Study Questions on a Helical Minibinder for a Bacterial Glycosyltransferase Family 9 Protein

The target is a glycosyltransferase family 9 protein from bacteria, possibly one domain of it.
Target sequence: MQSEGVSGENFLIAVNVNASDVAKERRWPPENFAALADMAIQRLDARVILVGAPDEVPYVSRAAAMMSQDPVNLAGRTTLKEMIALLSMMDLFVTNDSGPLHLAYALGTPTISFYGPESPERYGPLGPIHKTIYKKLDCSPCIFFKNLKKINCKRDALCMRQITVAEAYKLLEEVHHNWLENKSGRSAQSN
Starting binder, the first current lead: MDLERFLRRARAFLRLAEQMLRRAKEKGGDSEFYKEAAKIAKKIIKLYKEEARKYLRKRRKKQ

Computed backbone of the complex, before any changes:
């Protein structure tokens, strides 16, 4: 029985650290993404793939440089068709509220997404495989359908900064535990 | 040491490429999906080669 390669599967996480439009206040701090990714690699033996559009490469590289573990950085290196294939093969997509989130949602990829300027109640992904963290401050949401995403935040994106690495990691662990259970169920007869 | 980190990165890149190709075969029954997944694996291998070349050049300059 030659199945050692199958038994060596890692939990695969794609990460989008950017929000690729005018409202950069939707970005969870890059040091928090780096810390979360490091914990996933160290504690879960996960593999992290960073994604991003070509114009986002410098920002993604900054986040990668903050990591103590070693991600694979594909920012600026994928076409749309390749991104679709990539996301469909991931076990989890961790992202800000941005366009790639909706692509992963349409593909059925489990997601963890961060909200503050935008509310997940309006356009957030639905269903149990999609987790959101939303610190509903008195100023949240400050992005509305009709305000052209032009916000003048005086709190330095406090709503995003209050999302802790610990609470994000707790959700990530839940997805990972579900992933482990699905592997066991697929390889075992019904019991 | 920098060598240990380089080796760790090399293993991560190669294992990731292999795992993605296996998953592409399992998920994709059609050739279009597999072709796109294979392009990603090739790009990951290309990144590994770029990292290896940079590492070897830096080692030569220090010697």
All structures and binding outcomes here are computed; none has been measured.

Q: Arg23 lies in the binder's helix 1 and Ile44 in helix 2. What happens to the current lead with Arg23Glu and Ile44Val?
A: Predicted binding is greatly reduced, so the current lead stays. Binder Arg23 forms salt bridges with target Glu9 and Asp91, hydrogen-bonds to the backbone of target Asn10 and Met89, and packs against target Leu12. Binder Ile44 only grazes target Val72 and Leu74. The mutant yields no reliable complex, so its new contacts can't be read. A likely reason is charge: Glu23 would put a negative side chain near two target acids.

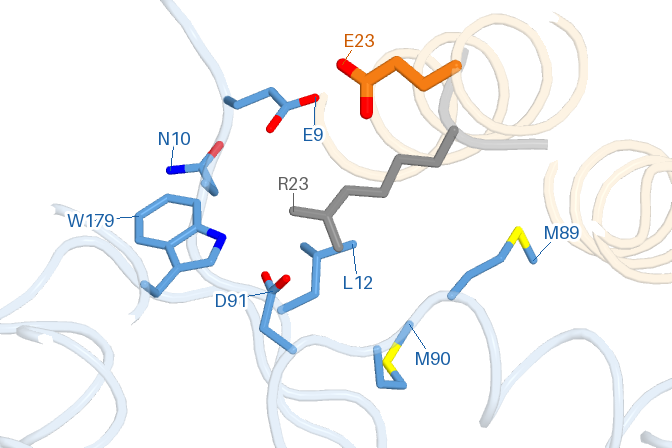
Arg23Glu laid onto the earlier design's pose, with the old side chain gray, the new one orange, and target residues including Glu9, Leu12 and Asp91 blue. Dashes in these pictures mark polar contacts in a single prediction; a bond that most other predictions lack is treated as absent in the text.

Q: Next come Phe13Leu in helix 1 and Glu50Asn in helix 2. How does this mutant compare?
A: Predicted binding is essentially unchanged, and neither edit is carried forward. Binder Phe13 packs on target Val72, and Leu13 still does. Binder Glu50 has a salt bridge with target Arg77, whereas Asn50 makes no steady contact. One inference is that a greasy side chain is enough beside Val72; the lost salt bridge has no visible net cost in this pair.

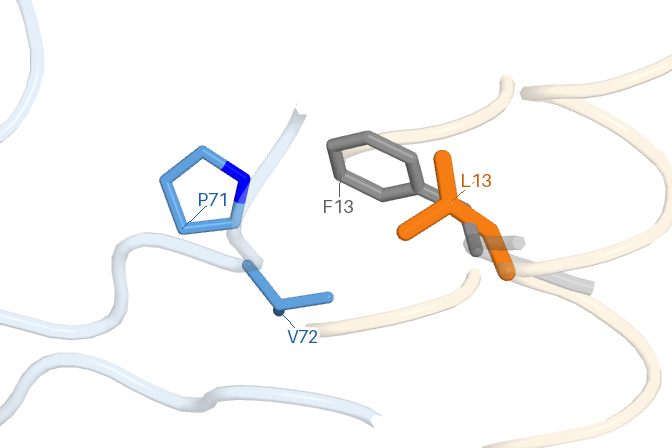
Close-up of Phe13Leu beside target Pro71 and Val72.

Q: What if Arg23 becomes a small polar residue, Arg23Ser, together with Lys43Asn in helix 2?
A: This mutant's predicted binding is greatly reduced; the current lead is kept. Besides the Arg23 contacts described above, the lead has binder Lys43 in a salt bridge with target Glu82, packed on target Arg77 and hydrogen-bonded to that residue's backbone. No trustworthy complex is predicted for the mutant. Both edits remove a positive charge that faces target acids, which probably matters, but the pair can't say which loss weighs more.

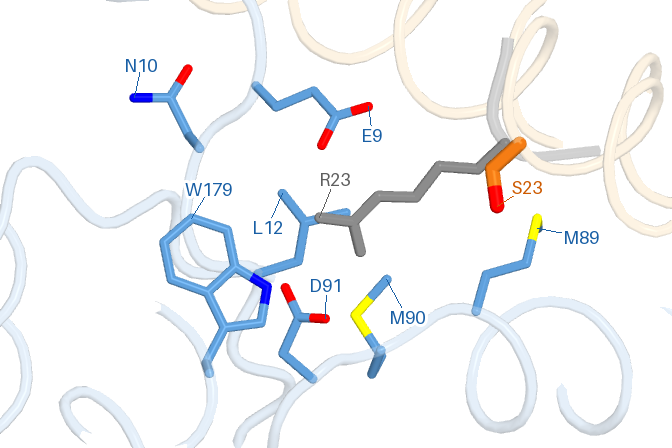
Close-up of Arg23Ser near target Glu9, Asn10, Leu12, Met89 and Asp91.

Q: Consider Arg5Leu near the start of helix 1 and Ala37Pro within helix 2. What is the result?
A: Predicted binding is reduced, and the current lead stands. Binder Arg5 loses its salt bridge with target Asp70, leaving Leu5 with only a glancing touch. Pro37 still packs on target Met89 and adds target Ala85, yet contacts disappear nearby: binder Glu32 no longer pairs with target Lys81, and binder Phe33 no longer packs on Ala85. Proline generally disrupts helices, so a disturbed helix 2 is a plausible cause, though Arg5Leu may contribute.

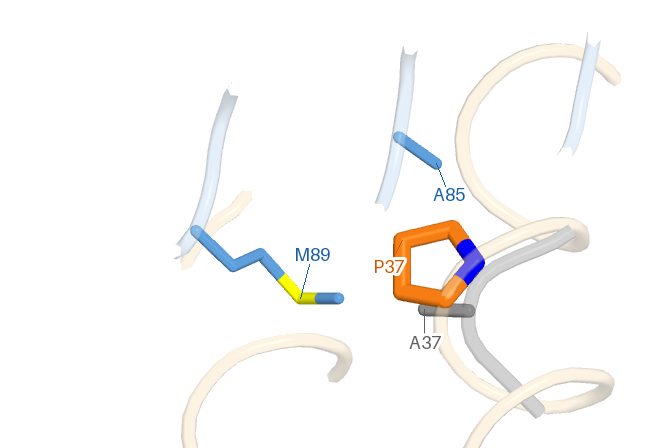
Close-up of Ala37Pro beside target Ala85 and Met89.

Q: Ala12Val and Gln19Leu both fall in helix 1. Where does this mutant land?
A: Predicted binding is greatly reduced, so nothing carries over. Binder Ala12 merely brushes target Arg47. Binder Gln19 packs on target Glu9, Asn10 and Leu12 and hydrogen-bonds to the backbone of Asn10. With no dependable complex for the mutant, the replacement contacts are unknown. Leu19 can't make that side-chain hydrogen bond, a possible but unproven cause.

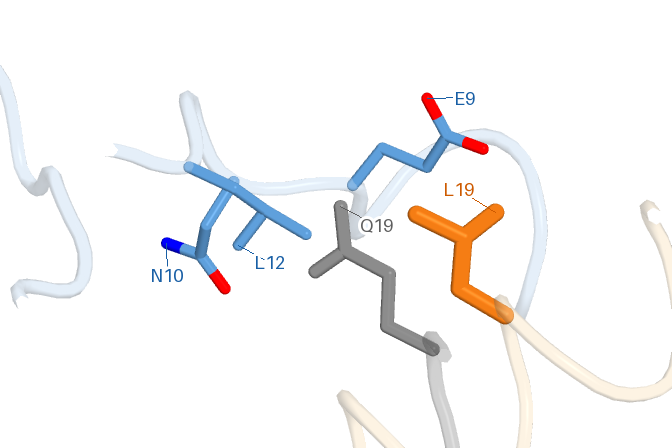
Gln19Leu laid onto the earlier design's pose, near target Glu9, Asn10 and Leu12.

Q: Gln19Leu returns, now with Leu47Ala in helix 2. Is this pair different?
A: Predicted binding is reduced, less severely than in the previous mutant, and the current lead remains. Leu19 keeps its packing on target Asn10 and Leu12 but loses Glu9 and the backbone hydrogen bond. Ala47 still packs on target Arg77, as Leu47 does. Binder Arg15 gains a hydrogen bond to Asn10, while binder Glu32 loses its salt bridge with target Lys81. Lost polar contact at 19 and a smaller side chain at 47 could each contribute.

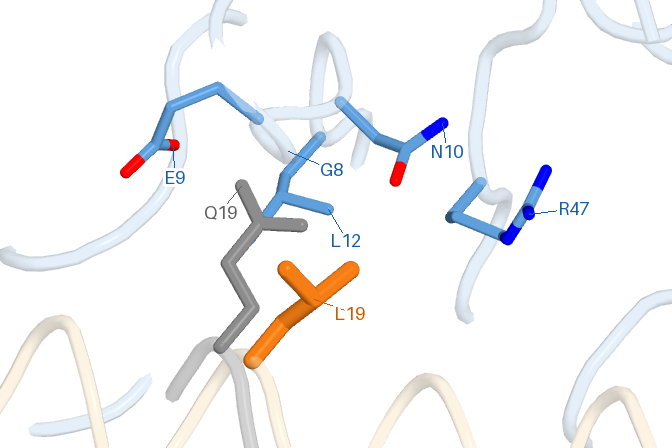
Close-up of Gln19Leu around target Glu9, Asn10, Leu12 and Arg47.

Q: What follows from Lys27Thr in helix 1 and Leu47Met in helix 2?
A: Predicted binding is greatly reduced, and the current lead is retained. Binder Lys27 packs on target Ser88 and Met89 and hydrogen-bonds to the backbone of Ser88; binder Leu47 packs on target Arg77. The mutant's complex is too uncertain to show what replaces them. Thr27 is shorter than lysine and may not reach as far, but Leu47Met is not cleared of blame.

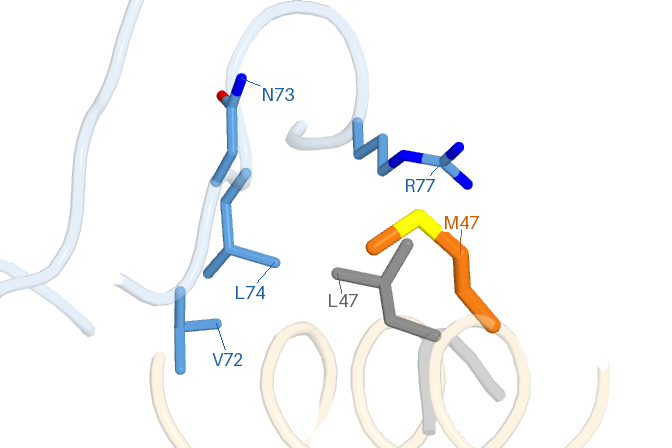
Leu47Met laid onto the earlier design's pose, near target Val72, Leu74 and Arg77.

Q: Two helix 2 edits now: Lys39Asp and Ile44Trp. What do they do?
A: Predicted binding is greatly reduced; the current lead does not change. Binder Lys39 packs on target Glu82, and binder Ile44 lightly touches target Val72 and Leu74. Again the predicted complex is unreliable. Asp39 would bring a negative charge toward Glu82, a reasonable suspect, but the much bulkier Trp44 could also be responsible.

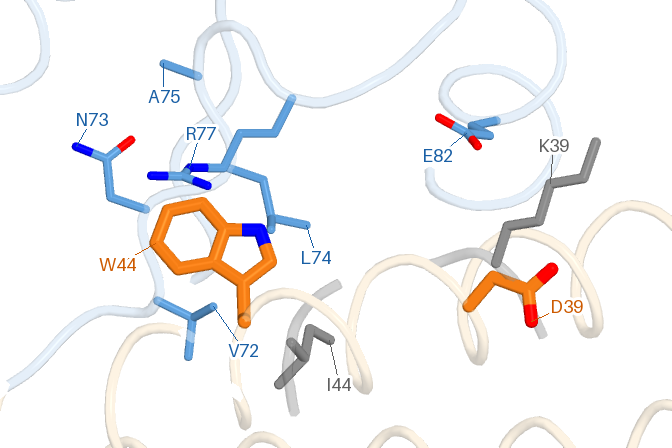
Lys39Asp and Ile44Trp laid onto the earlier design's pose, near target Leu74, Arg77 and Glu82.

Q: Try Ala12Thr in helix 1 with Lys39Ser in helix 2. Does the current lead survive?
A: Predicted binding is improved, and this mutant becomes the current lead, carrying both edits. Thr12 skims target Arg47, Asp70 and Val72, where Ala12 touches only Arg47. Ser39 keeps the packing on target Glu82 and adds a hydrogen bond to it, while binder Lys43 loses its packing on target Arg77. A small, neutral, polar side chain plausibly suits the spot beside Glu82, but the gain belongs to the pair.

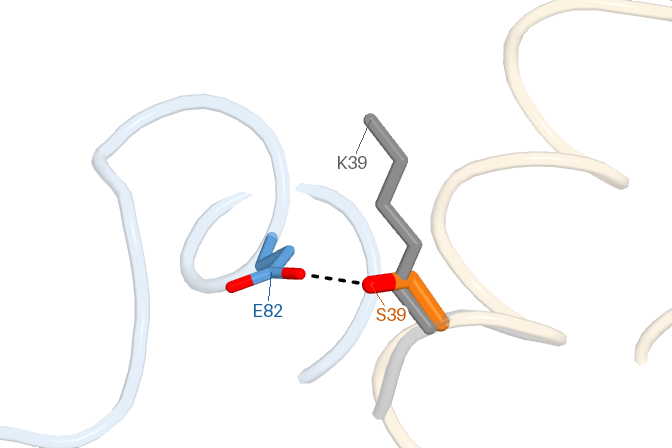
Close-up of Lys39Ser beside target Glu82.

Q: On the new lead, Arg9Leu in helix 1 joins Leu47Ile in helix 2. What changes?
A: Predicted binding is about unchanged, so neither edit is adopted. Leu9 packs on target Asp70 as Arg9 does, and Ile47 packs on target Arg77 as Leu47 does. Binder Lys27 gains a hydrogen bond to the backbone of target Ser88. Leucine and isoleucine are similar in size and greasiness, which fits the tolerance at 47.

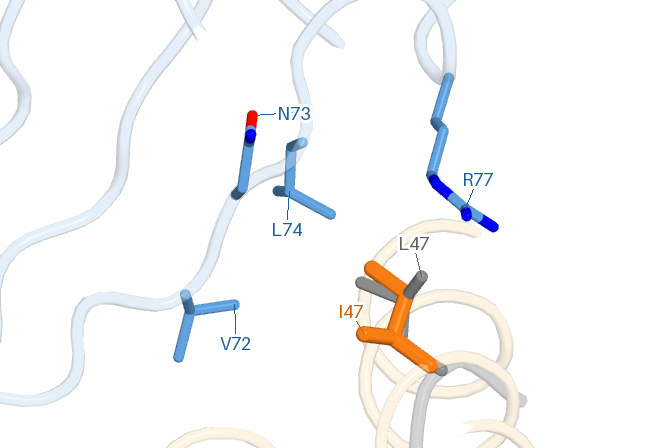
Close-up of Leu47Ile near target Val72, Leu74 and Arg77.

Q: Can helix 1 take two valines, Thr12Val and Leu16Val?
A: Predicted binding is unchanged within any useful margin, and the current lead stays. Val12 makes the same light touches as Thr12. Val16 still packs on target Ile49 and Val72, but exchanges target Leu12 for Arg47. Both leucine and valine are hydrophobic, which probably explains why this greasy patch accepts the swap.

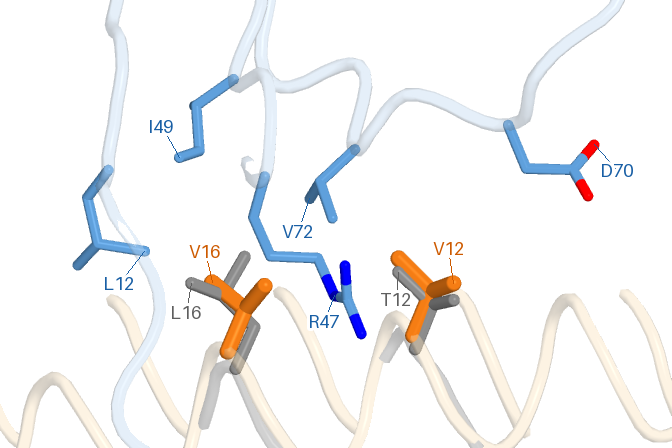
Close-up of Thr12Val and Leu16Val near target Leu12, Arg47, Ile49 and Val72.

Q: Arg8Lys and Arg11Lys keep the charge of helix 1. What is their effect?
A: Predicted binding is virtually unchanged, and the edits are left behind. Neither arginine has a steady target contact in the current lead. Lys8 grazes target Gln69, Lys11 still reaches nothing steadily, and binder Ile44 loses its packing on target Val72. Keeping the positive charge at positions with little contact plausibly leaves little to gain or lose.

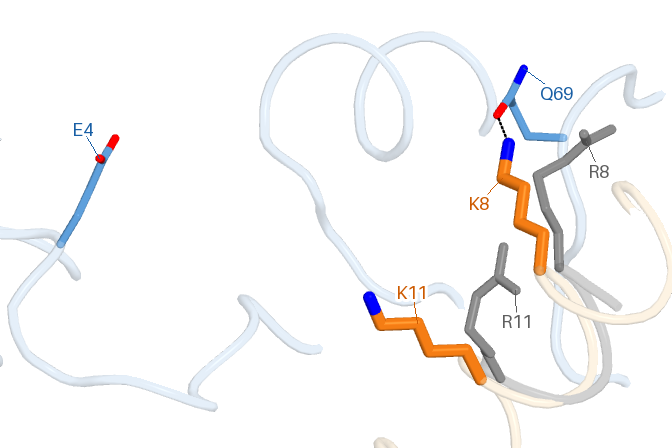
Close-up of Arg8Lys and Arg11Lys near target Glu4 and Gln69.

Q: Phe13Tyr and Met20Ile both alter helix 1. How do they fare?
A: Predicted binding is improved; both edits carry forward into a new current lead. Tyr13 retains the packing of Phe13 on target Val72. At 20, packing moves from target Leu86 to target Met89, and binder Gln19 stops packing on target Asn10. Tyr keeps the aromatic ring and Ile stays hydrophobic, so the chemistry is compatible, but the contacts do not show where the gain comes from.

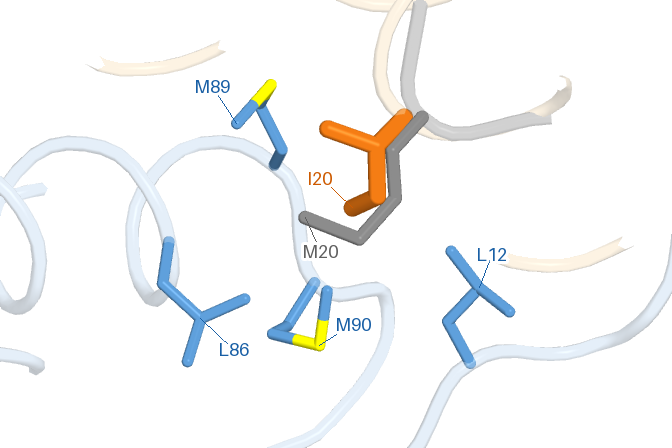
Close-up of Met20Ile near target Leu12, Leu86 and Met89.

Q: Helix 2 now receives Phe33Met and Glu36Ala. What is the outcome?
A: Predicted binding is roughly unchanged, and the current lead holds. Met33 packs on target Ala85 but gives up Met89. Ala36 keeps packing on target Glu82, loses target Lys81, and removes a negative charge close to Glu82. Elsewhere, binder Arg15 gains a hydrogen bond to target Asn10 and binder Lys27 loses its packing on target Ser88. Relief of like charge may offset lost packing.

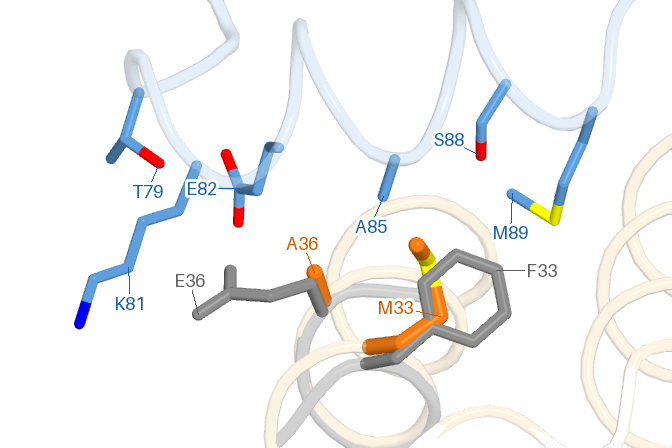
Close-up of Phe33Met and Glu36Ala near target Lys81, Glu82, Ala85 and Met89.

Q: What does Ile40Arg do, paired with Leu47Val, both in helix 2?
A: Predicted binding is greatly reduced, and the current lead is untouched. Binder Ile40 packs on target Glu82 and Leu86, and binder Leu47 on target Arg77. The mutant gives no dependable complex. Arg40 is long and charged where a greasy side chain meets Leu86, a likely problem, though Leu47Val remains a possible contributor.

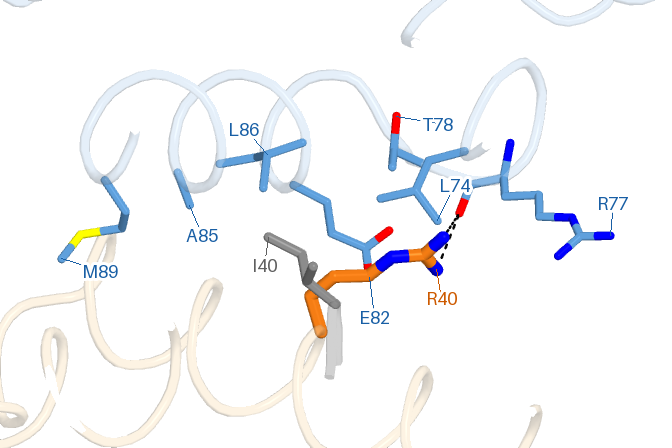
Close-up of Ile40Arg near target Arg77, Glu82, Ala85 and Leu86.

Q: Val12 and Leu19 meet again through Thr12Val and Gln19Leu, now on the updated lead. What happens this time?
A: Predicted binding is about unchanged, and the current lead is kept. Leu19 packs on target Asn10 and Leu12, losing Glu9 and the backbone hydrogen bond to Asn10. Binder Arg15 gains a hydrogen bond to Asn10; binder Leu16 loses packing on Leu12, and binder Ser39 on target Glu82. The same two residues fared far worse in the starting background, so the edits adopted since then seem to matter; the contacts don't show how.

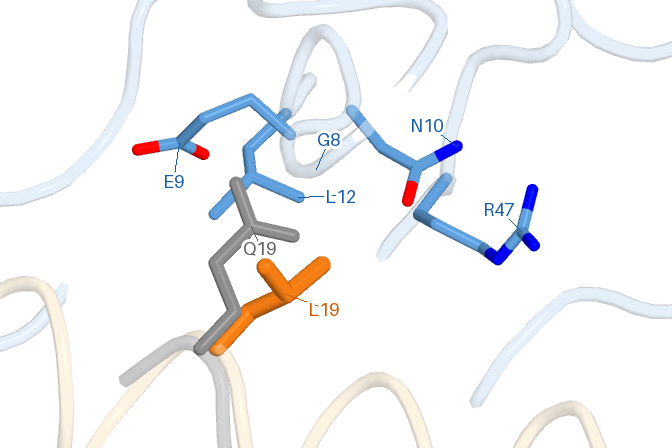
Close-up of Gln19Leu in the updated lead, near target Glu9, Asn10, Leu12 and Arg47.

Q: Glu36Ala comes back with Ile44Leu, again in helix 2. Which way does it go?
A: Predicted binding is improved, and both edits enter the current lead. Ala36 keeps target Glu82 but loses target Lys81; Leu44 keeps target Leu74 but loses target Val72. Binder Arg5 also loses its salt bridge with target Asp70, binder Ala37 its packing on target Met89, and binder Lys43 its packing on Glu82. Contacts alone therefore don't explain the gain. Less negative charge near Glu82 may help, though Glu36Ala brings no net gain alongside Phe33Met.

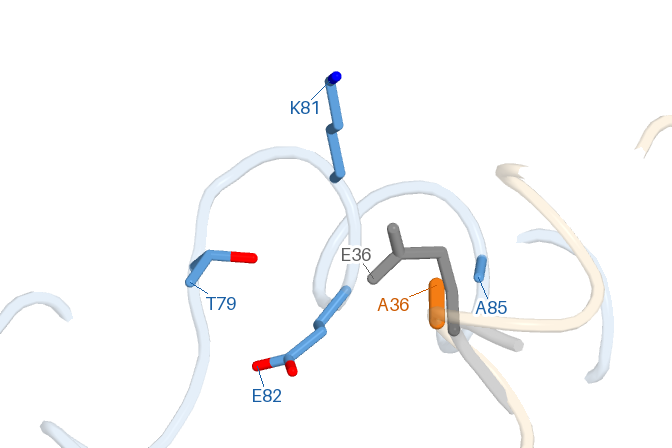
Close-up of Glu36Ala near target Lys81, Glu82 and Ala85.

Q: Finally, helix 1 takes Tyr13Met and Gln19Tyr. Does the current lead change?
A: Predicted binding is reduced, so it does not. Met13 only skims target Val72, where Tyr13 packs. Tyr19 packs on target Asn10 and Leu12 and hydrogen-bonds to Asn10, but loses Glu9 and the hydrogen bond to the Asn10 backbone. Binder Arg5 regains its salt bridge with target Asp70, while binder Arg23 loses the one with Glu9. Weaker packing at 13 and a bulky ring at 19 are both plausible causes.

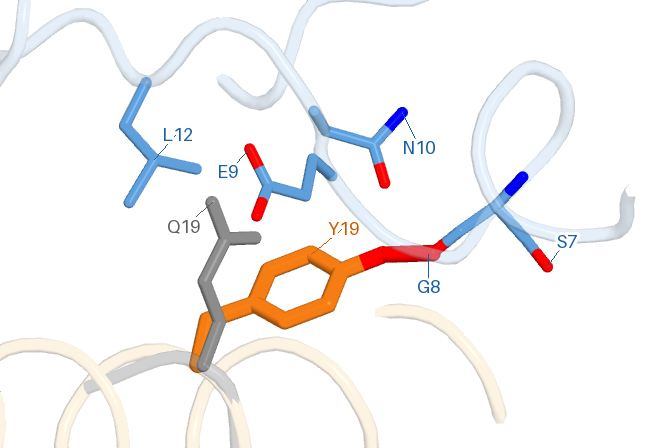
Close-up of Gln19Tyr near target Glu9, Asn10 and Leu12.

The overall best is the lead carrying Ala12Thr, Phe13Tyr, Met20Ile, Glu36Ala, Lys39Ser and Ile44Leu, with predicted binding far better than the start.
Final binder: MDLERFLRRARTYLRLAEQILRRAKEKGGDSEFYKAAASIAKKLIKLYKEEARKYLRKRRKKQ

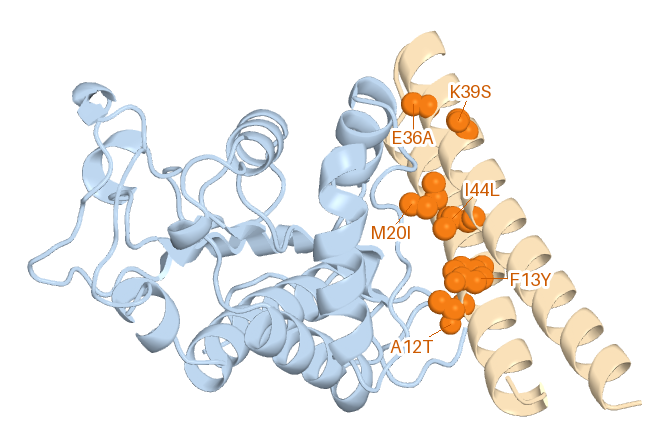
The whole final complex, target pale blue and binder pale orange, with side chains that differ from the start as orange spheres.

Q: What does this target want from a binder?
A: The predictions favor a positive side chain at binder 23, facing target Glu9 and Asp91: both replacements of Arg23 do very badly, though each has a partner edit. Lys43, near target Glu82 and Arg77, and Lys27, near target Ser88, also look worth keeping, on thinner evidence. Around Glu82, small uncharged residues at 36 and 39 appear in improved pairs; adding an acid there is best avoided.

Hydrophobic side chains suit the patches between these charges. Position 13 favors a greasy or aromatic residue against target Val72, with Tyr in the best design; position 16 accepts Leu or Val, and position 20 works with Ile near target Met89. In helix 2, Ile40 is better left greasy, Leu44 fits beside target Leu74, and 47 tolerates Ile, while its other replacements appear only in weaker mutants whose partners may share the blame. Gln19 remains the safer choice, since Leu19 depends on its background. Proline inside helix 2 is a risk. Because edits came in pairs, most of these preferences are leads to test singly, not settled rules.